# Fitting a small helical binder to the phosphocarrier protein NPr

How can a small protein cover an oily patch and still satisfy the polar groups around it? This site on NPr, a phosphocarrier protein from Alphaproteobacteria, sets exposed methionines and a leucine beside a serine, backbone amides and charged side chains. Burying the oily groups releases water, but burying a polar group without a partner carries a cost.

The target: MTDTVTRQIEIVNEKGLHARAAAKLVEVVEGFDAQAEVSQDGQTTGADSIMGLLMLAASRGTTIDVRAWGPDAEALADAVSALVADRFGEDM

The starting minibinder: GKEEMKKIFDAAIDIYKDDVDIAYDMIREYIKENVEEEDKERFLFALDAAKEYFEELEEDGEFKSKEDRVKEFEKFVNDIIKYLLQ

This is the structural model for those sequences.
């Protein structure tokens, strides 16, 4: 049985999932022994792809779905949730 | 095809240290000619956003060296290739 961890995460920073935010998300994902995919509006990309994340064009107020798997999947999902809630480290 | 794309993008990587704008222009022209119309505008916007981000990193002194900057660009280009081959 394949188990995955899923999260629905609202984008809350003013600029949304722009280049700096995408780069930080990739950095977080690379720090775990796990993999993840991010989805919005029927589009899915690996969470380790800056270009894929940028192509989602996730803006403030929208929701992304994160699906993670692997040994550290829950820790990865928690870290991504925390990063987004922290506005990717941005003031706005 | 795949071989033509890789040749163009490898050439862009080789030129990047000497001319950032030409390197990005090579990738941009490939996208204009090869990406489906429905995705093309978003892809070009994303490419320009990434270029701007790399410029900010350089201005802020975030790259350890010119060689490291080129390596990060190469990593980004390989990400683009991976995305396009999906």
């Amino acid at each position: 049985m394949t188990d995955t961890v899923t999260r629905q995460i609202e984008i809350v920073n003013e600029k949304g999932l722009h280049a700096r935010a995408a780069a930080k998300l990739v950095e977080v994902v690379e720090g775990f022994d796990a993999q993840a995919e991010v989805s919005q509006d029927g589009q899915t990309t690996g969470a380790d792809s800056i270009m894929g994340l940028l192509m989602l064009a996730a803006s403030r107020g929208t929701t992304i779905d994160v699906r993670a798997w692997g040994p550290d999947a829950e820790a990865l999902a928690d870290a991504v949730s925390a990063l987004v809630a922290d506005r990717f480290g941005e003031d706005m | 095809g795949k071989e033509e794309m890789k040749k163009i993008f490898d050439a862009a990587i080789d030129i990047y240290k000497d001319d950032v704008d030409i390197a990005y222009d090579m990738i941009r022209e490939y996208i204009k000619e090869n990406v489906e119309e429905e995705d093309k505008e978003r892809f070009l916007f994303a490419l320009d956003a990434a270029k701007e981000y790399f410029e900010e990193l350089e201005e802020d002194g975030e790259f350890k060296s010119k060689e490291d900057r080129v390596k990060e660009f190469e990593k980004f280009v390989n990400d683009i290739i991976k995305y396009l081959l999906q």

Every structure and outcome here is predicted, and none is measured.

The binder presents its third and fourth helices. On helix 3, R42, F43 and A46 cover the target's M51, L54 and M55, while Y53 and E56 meet the target helix bearing R20. On helix 4, F76, I80 and Y83 surround target M51, and D79 hydrogen-bonds near it. Binder K75 and K82 pair with target E30 and D48.

All substitutions are in the binder. Each mutant is built on and compared with the baseline, the best design so far.

## What does D39->E + A49->V do?

It is predicted to impair binding. On helix 3, the longer E39 rests on target M55, which D39 only grazed, while V49 brushes target A19 and L54. These slightly fuller contacts do not explain the decline.

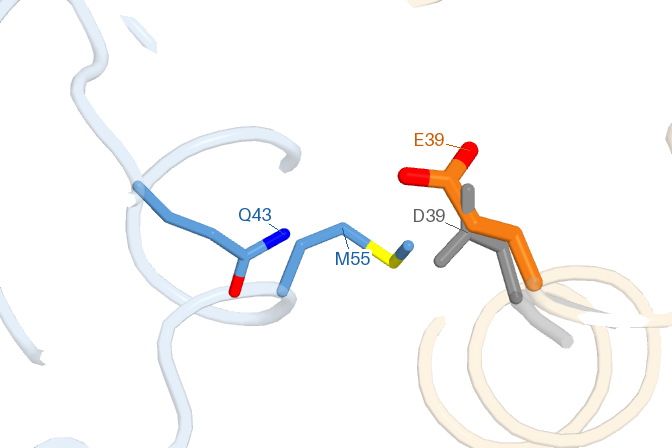
D39->E near target Q43 and M55, with the old side chain gray, the new one orange and target residues blue. Here and below, any dashes link polar atoms that lie close in one sampled model; some don't hold up in repeat predictions, and the text doesn't count them.

## How does F43->V + D79->N fare?

The model finds it far less likely to bind, with no reliable placement. F43 had covered target M51 and M55. D79 had hydrogen-bonded to target S49 and the backbone of I50 and M51. Valine offers less surface, and neutral asparagine may suit those backbone amides less well.

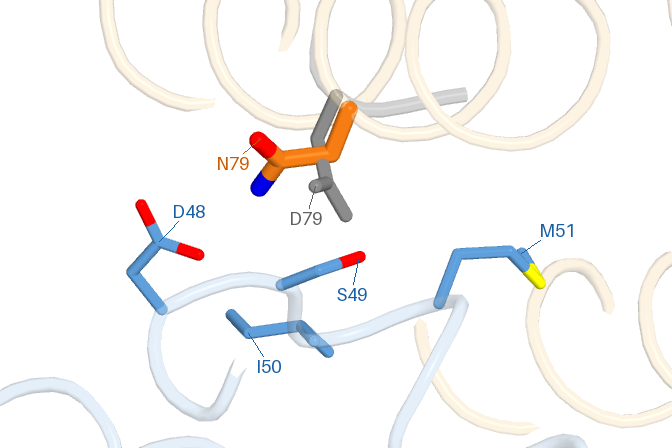
D79->N overlaid on the baseline pose, near target S49, I50 and M51.

## What comes of A46->G + Y83->F?

The pair is computed to be unfavorable. Without its methyl, position 46 barely reaches target M51 and L54. F83 keeps target G52 and M55 but leaves M51, and binder R42 loses its hydrogen bond to the M55 backbone. Binder A49 now meets target L54 and D60 pairs with target R20, apparently without making up for thinner packing.

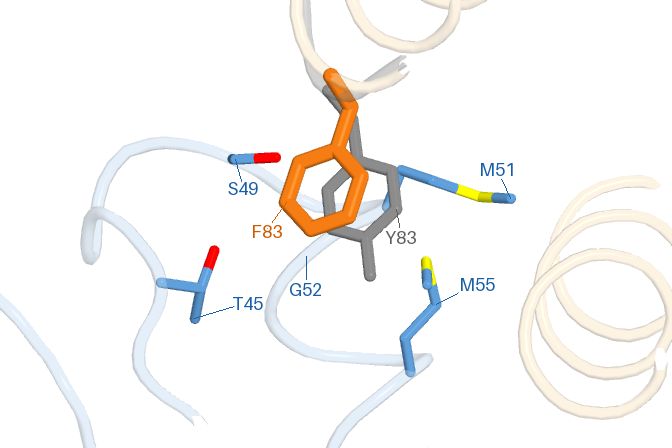
Y83->F beside target M51, G52 and M55.

## What about A46->S + E56->L?

Predicted binding falls sharply, and the complex becomes uncertain. Serine brings a hydroxyl to where alanine sat against the target's oily M51 and L54. Leucine cannot reproduce E56's salt bridge to target R20. Either mismatch could be responsible.

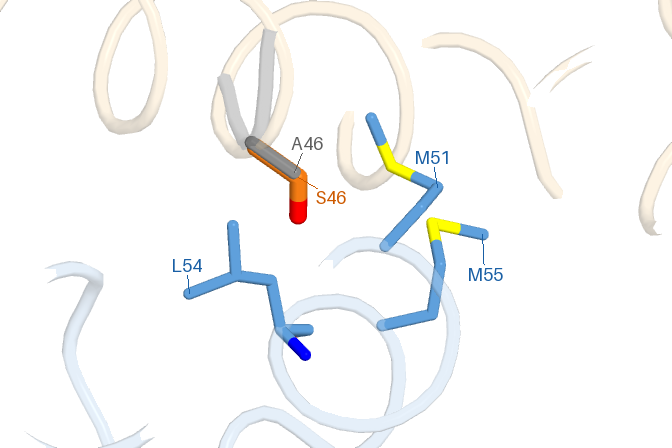
A46->S beside target M51, L54 and M55.

## Where does Y53->D + F76->G lead?

This mutant is much less likely to bind, by the model, which cannot place it confidently. Y53 had spread over target A19, R20 and A23, and F76 had pressed on target M51. Removing these rings probably strips surface from both binder helices.

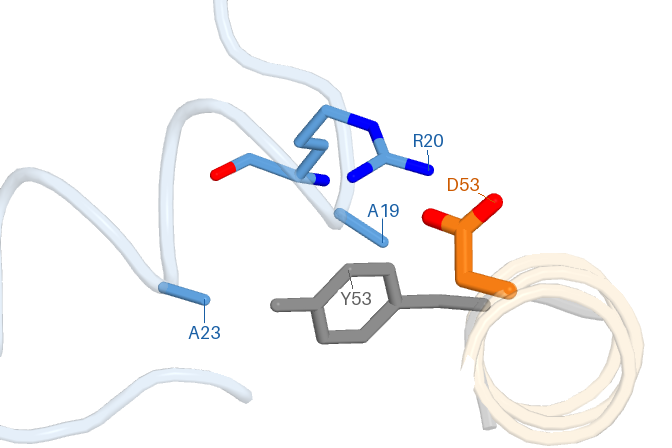
Y53->D overlaid on the baseline pose, near target A19, R20 and A23.

## What happens with D60->N + Y83->Q?

It is predicted to improve binding greatly, and becomes the baseline. Q83 gives up tyrosine's contacts with target M51 and G52, keeps M55, and hydrogen-bonds to S49. An amide plausibly suits this border between oily and polar surface.

N60 grazes target R20, where D60 had no steady partner. Binder E62 gains a salt bridge to R20 and A49 settles against target L54, though R42 loses its backbone hydrogen bond. Neither substitution can be credited alone.

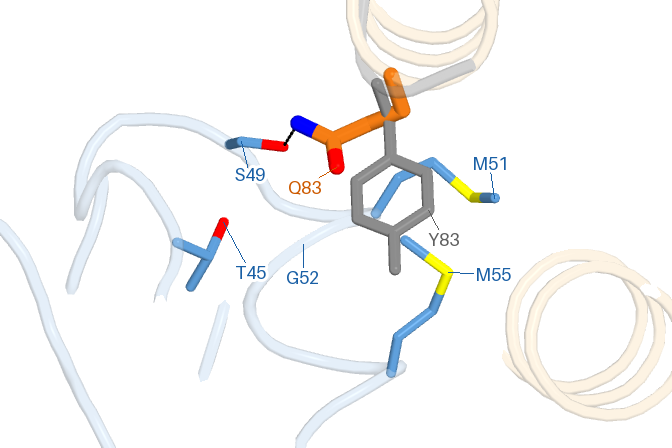
Y83->Q beside target S49, M51, G52 and M55.

## How does N60->G + Q83->M compare?

The model rates it strongly unfavorable. M83 lies against target M51 and G52 instead of S49 and M55, and G60 loses the light touch on target R20. Binder D79 also loses its bond to the M51 backbone. Oily contact seems a poor exchange for these hydrogen bonds.

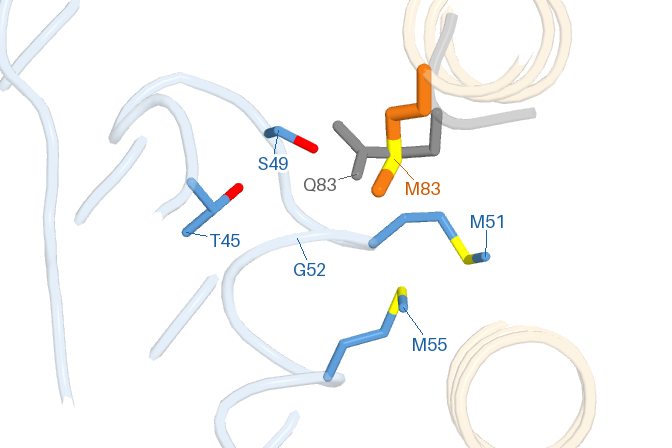
Q83->M beside target S49, M51, G52 and M55.

## And E56->D + Q83->M?

Predicted binding is impaired. D56 keeps its charge but no longer holds target R20, probably because it is shorter. M83 covers target M51, G52 and M55 but cannot replace the hydrogen bond to S49. Binder K82 also parts from target D48.

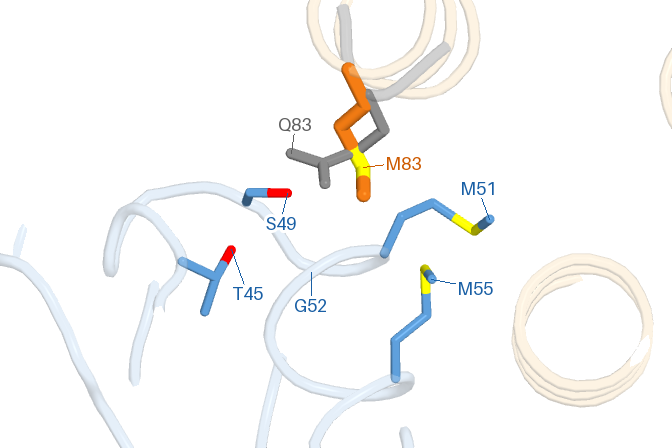
Q83->M near target S49, M51, G52 and M55.

## What follows from E56->K + I80->L?

It is computed to be highly unfavorable. L80 meets target M51 as isoleucine did, but K56 puts positive charge where glutamate paired with target R20. Binder E62 loses R20 too, and K82 loses target D48. Charge repulsion is a plausible cause, though leucine's shape may contribute.

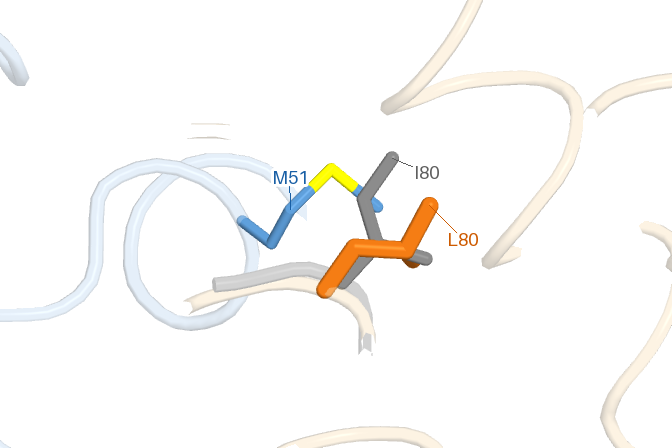
I80->L beside target M51.

## What does A49->S + E62->K change?

The model predicts much weaker binding. The binder's S49 still touches target L54, now with a polar side chain. In the binder loop, K62 loses glutamate's salt bridge to target R20, again suggesting that this arginine favors acidic neighbors.

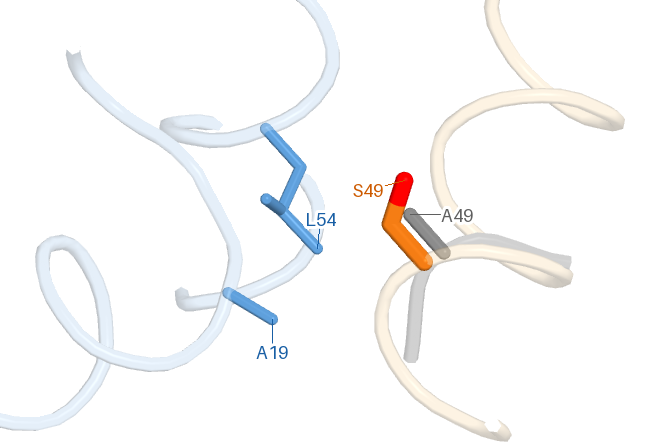
A49->S near target A19 and L54.

## How does Y53->G + K82->D turn out?

Binding becomes far less likely, by the model. G53 only skims target A19 and R20, and D82 replaces target D48's positive partner with a like charge. Binder A46 leaves target L54 and E56 leaves R20. A new salt bridge from binder E62 to target K24 apparently cannot compensate.

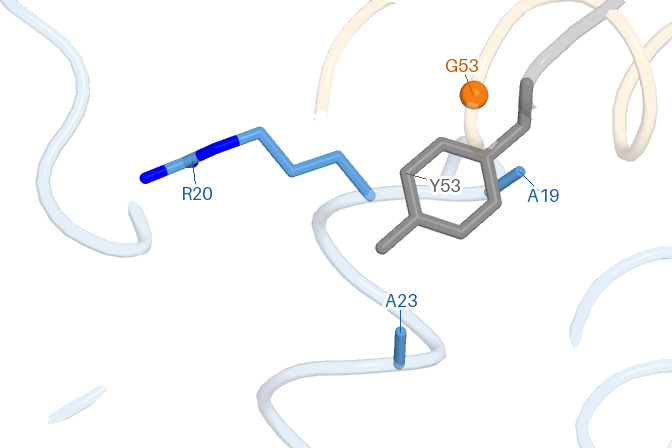
Y53->G beside target A19, R20 and A23.

## What is the effect of A46->G + I80->Y?

It is predicted to impair binding severely. G46 makes only glancing contact with target M51, L54 and M55. Y80 still meets M51, but its bulk may disturb the fit, and nearby binder K82 loses target D48.

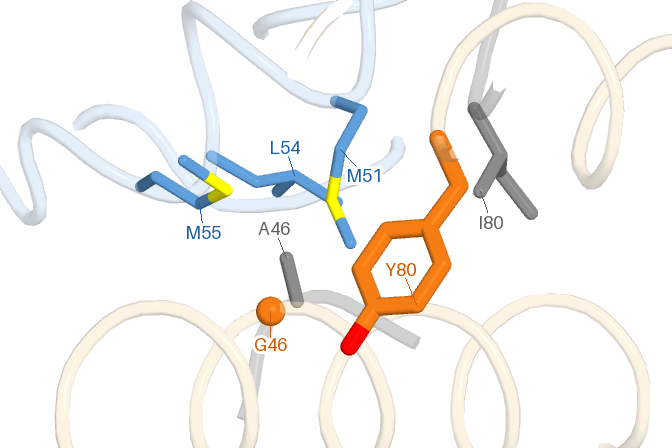
A46->G + I80->Y beside target M51, L54 and M55.

## Does K75->H + K82->R matter?

Predicted binding is essentially unchanged, so the baseline stays. On helix 4, H75 loses the salt bridge to target E30. R82 keeps the one to target D48 and adds a hydrogen bond to its backbone. The effects may cancel, or both may be small.

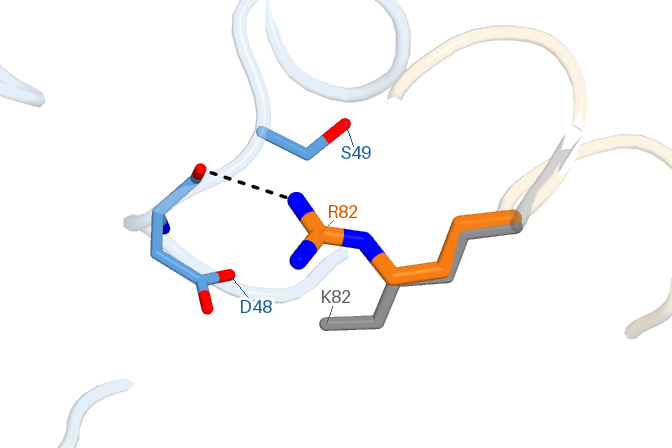
K82->R beside target D48 and S49.

## What becomes of E56->W + D79->I?

This pair is computed to be very unfavorable, with no dependable binding pose. Tryptophan removes an acidic partner of target R20. Isoleucine cannot accept D79's hydrogen bonds from target S49, I50 and M51, and would probably leave those groups unsatisfied.

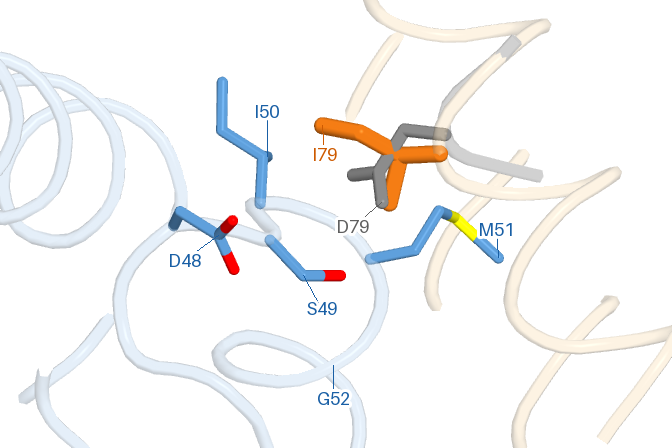
D79->I overlaid on the baseline pose, near target S49, I50 and M51.

## What does D19->S + Q83->N bring?

The mutant is more likely to bind, by the model, and becomes the baseline. Binder position 19, in a loop, has no steady target contact before or after. N83 keeps glutamine's hydrogen bond to target S49 and its contact with M55. A shorter amide may be easier to hold still, but the contacts do not explain the gain.

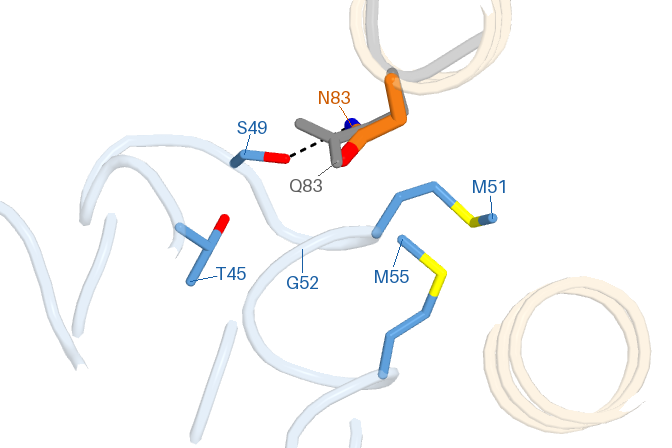
Q83->N beside target S49 and M55.

## How about A46->V + Y53->I?

Predicted binding drops steeply, and no convincing complex emerges. Valine may crowd alanine's place against target M51 and L54. Isoleucine lacks the flat ring that lay across target A19, R20 and A23. Both also branch close to the backbone, which helices tend to disfavor.

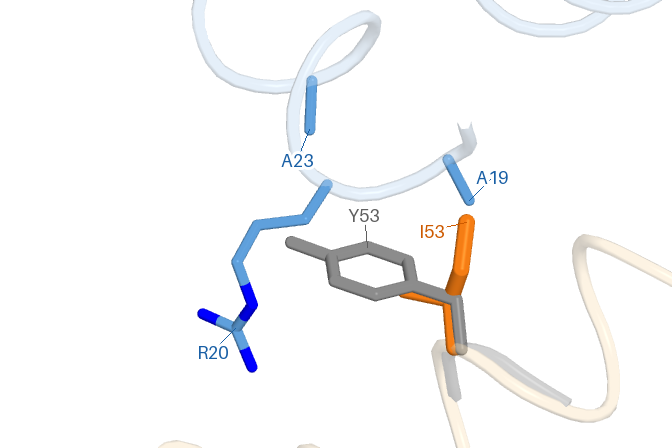
Y53->I overlaid on the baseline pose, near target A19, R20 and A23.

## Where does R42->Y + N83->Q land?

The model makes it far less likely to bind. Y42 rests on target M55 as arginine did, while Q83 keeps the hydrogen bond to target S49 but loses M55. Glutamine served well in an earlier baseline, which casts suspicion on the tyrosine without isolating it.

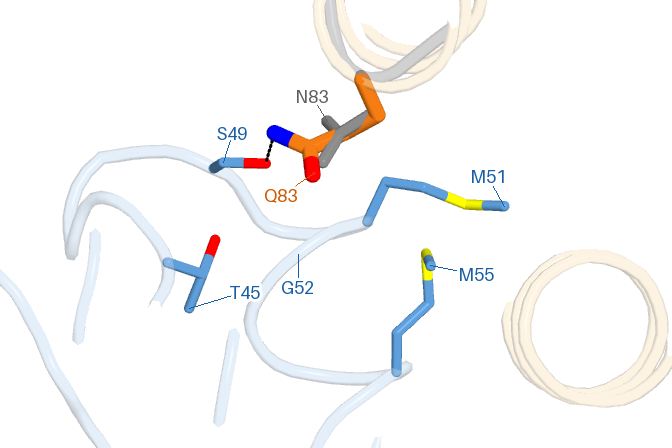
N83->Q beside target S49 and M55.

## What results from R42->N + F45->L?

A large loss of binding is predicted. N42 stays against target M55 and hydrogen-bonds to its backbone, while L45 loses phenylalanine's faint contact with target L54. Farther away, binder E62 and K82 lose their salt bridges to target R20 and D48, perhaps because the binder shifts.

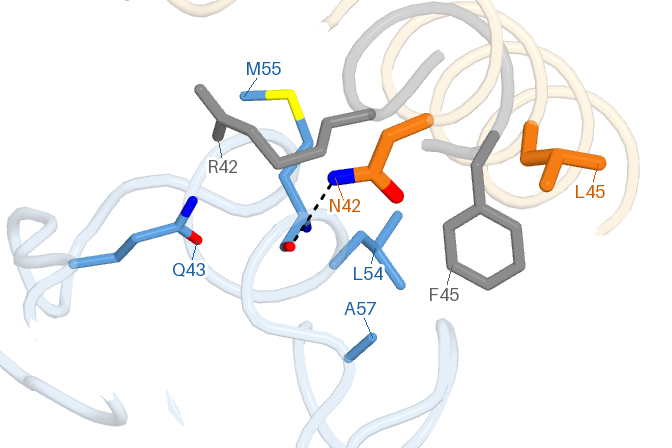
R42->N + F45->L near target L54 and M55.

## What does L47->V + A49->Y do?

It is computed to be strongly unfavorable. V47 sits more firmly on target M51 than leucine did, Y49 reaches target H18 as well as L54, and binder N83 picks up M51. These added contacts do not account for the result, though the bulky ring may strain the fit.

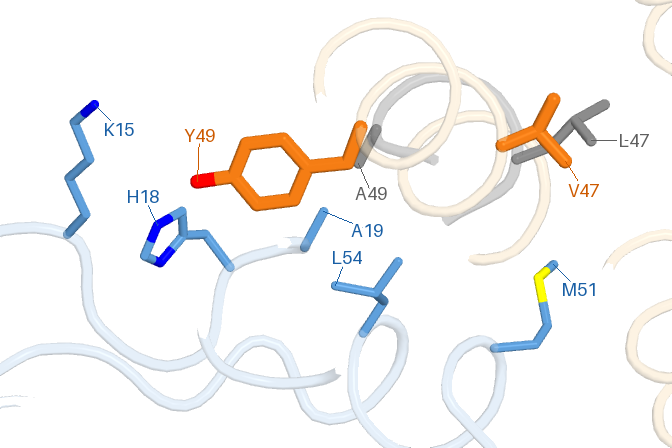
L47->V + A49->Y near target H18, M51 and L54.

## What this target wants from a binder

The best design carries D19->S + D60->N + Y83->N. It has a confidently modelled interface and is predicted to bind far better than the starting design.

Its sequence: GKEEMKKIFDAAIDIYKDSVDIAYDMIREYIKENVEEEDKERFLFALDAAKEYFEELEENGEFKSKEDRVKEFEKFVNDIIKNLLQ

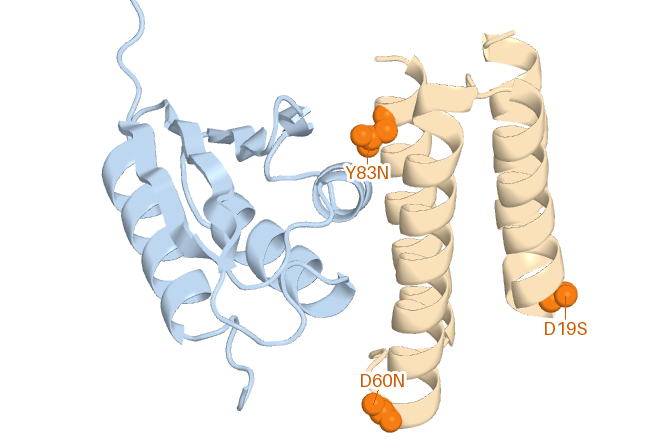
The final complex, with the target pale blue, the binder pale orange and side chains that differ from the start as orange spheres.

Because substitutions came in pairs, the preference at any single position is an inference.

Over the target's M51, L54 and M55, the predictions favor close packing: small alanines at binder positions 46 and 49, larger hydrophobics at F43, F76 and I80, and the long side chain of R42. The ring of binder Y53 covers target A19, R20 and A23.

Around that patch, they favor matched polar groups. Binder D79 accepts hydrogen bonds from target S49 and the neighboring backbone, and an amide at binder position 83 meets S49 too. Glutamates at binder positions 56 and 62 face target R20, and lysine or arginine at 82 faces target D48. Binder K75's bridge to target E30 looks more negotiable.

The predictions argue against removing the aromatic rings at the interface, changing the size or polarity of the two alanines, reversing charges opposite target R20 or D48, and trading hydrogen bonds around target S49 for extra oily contact.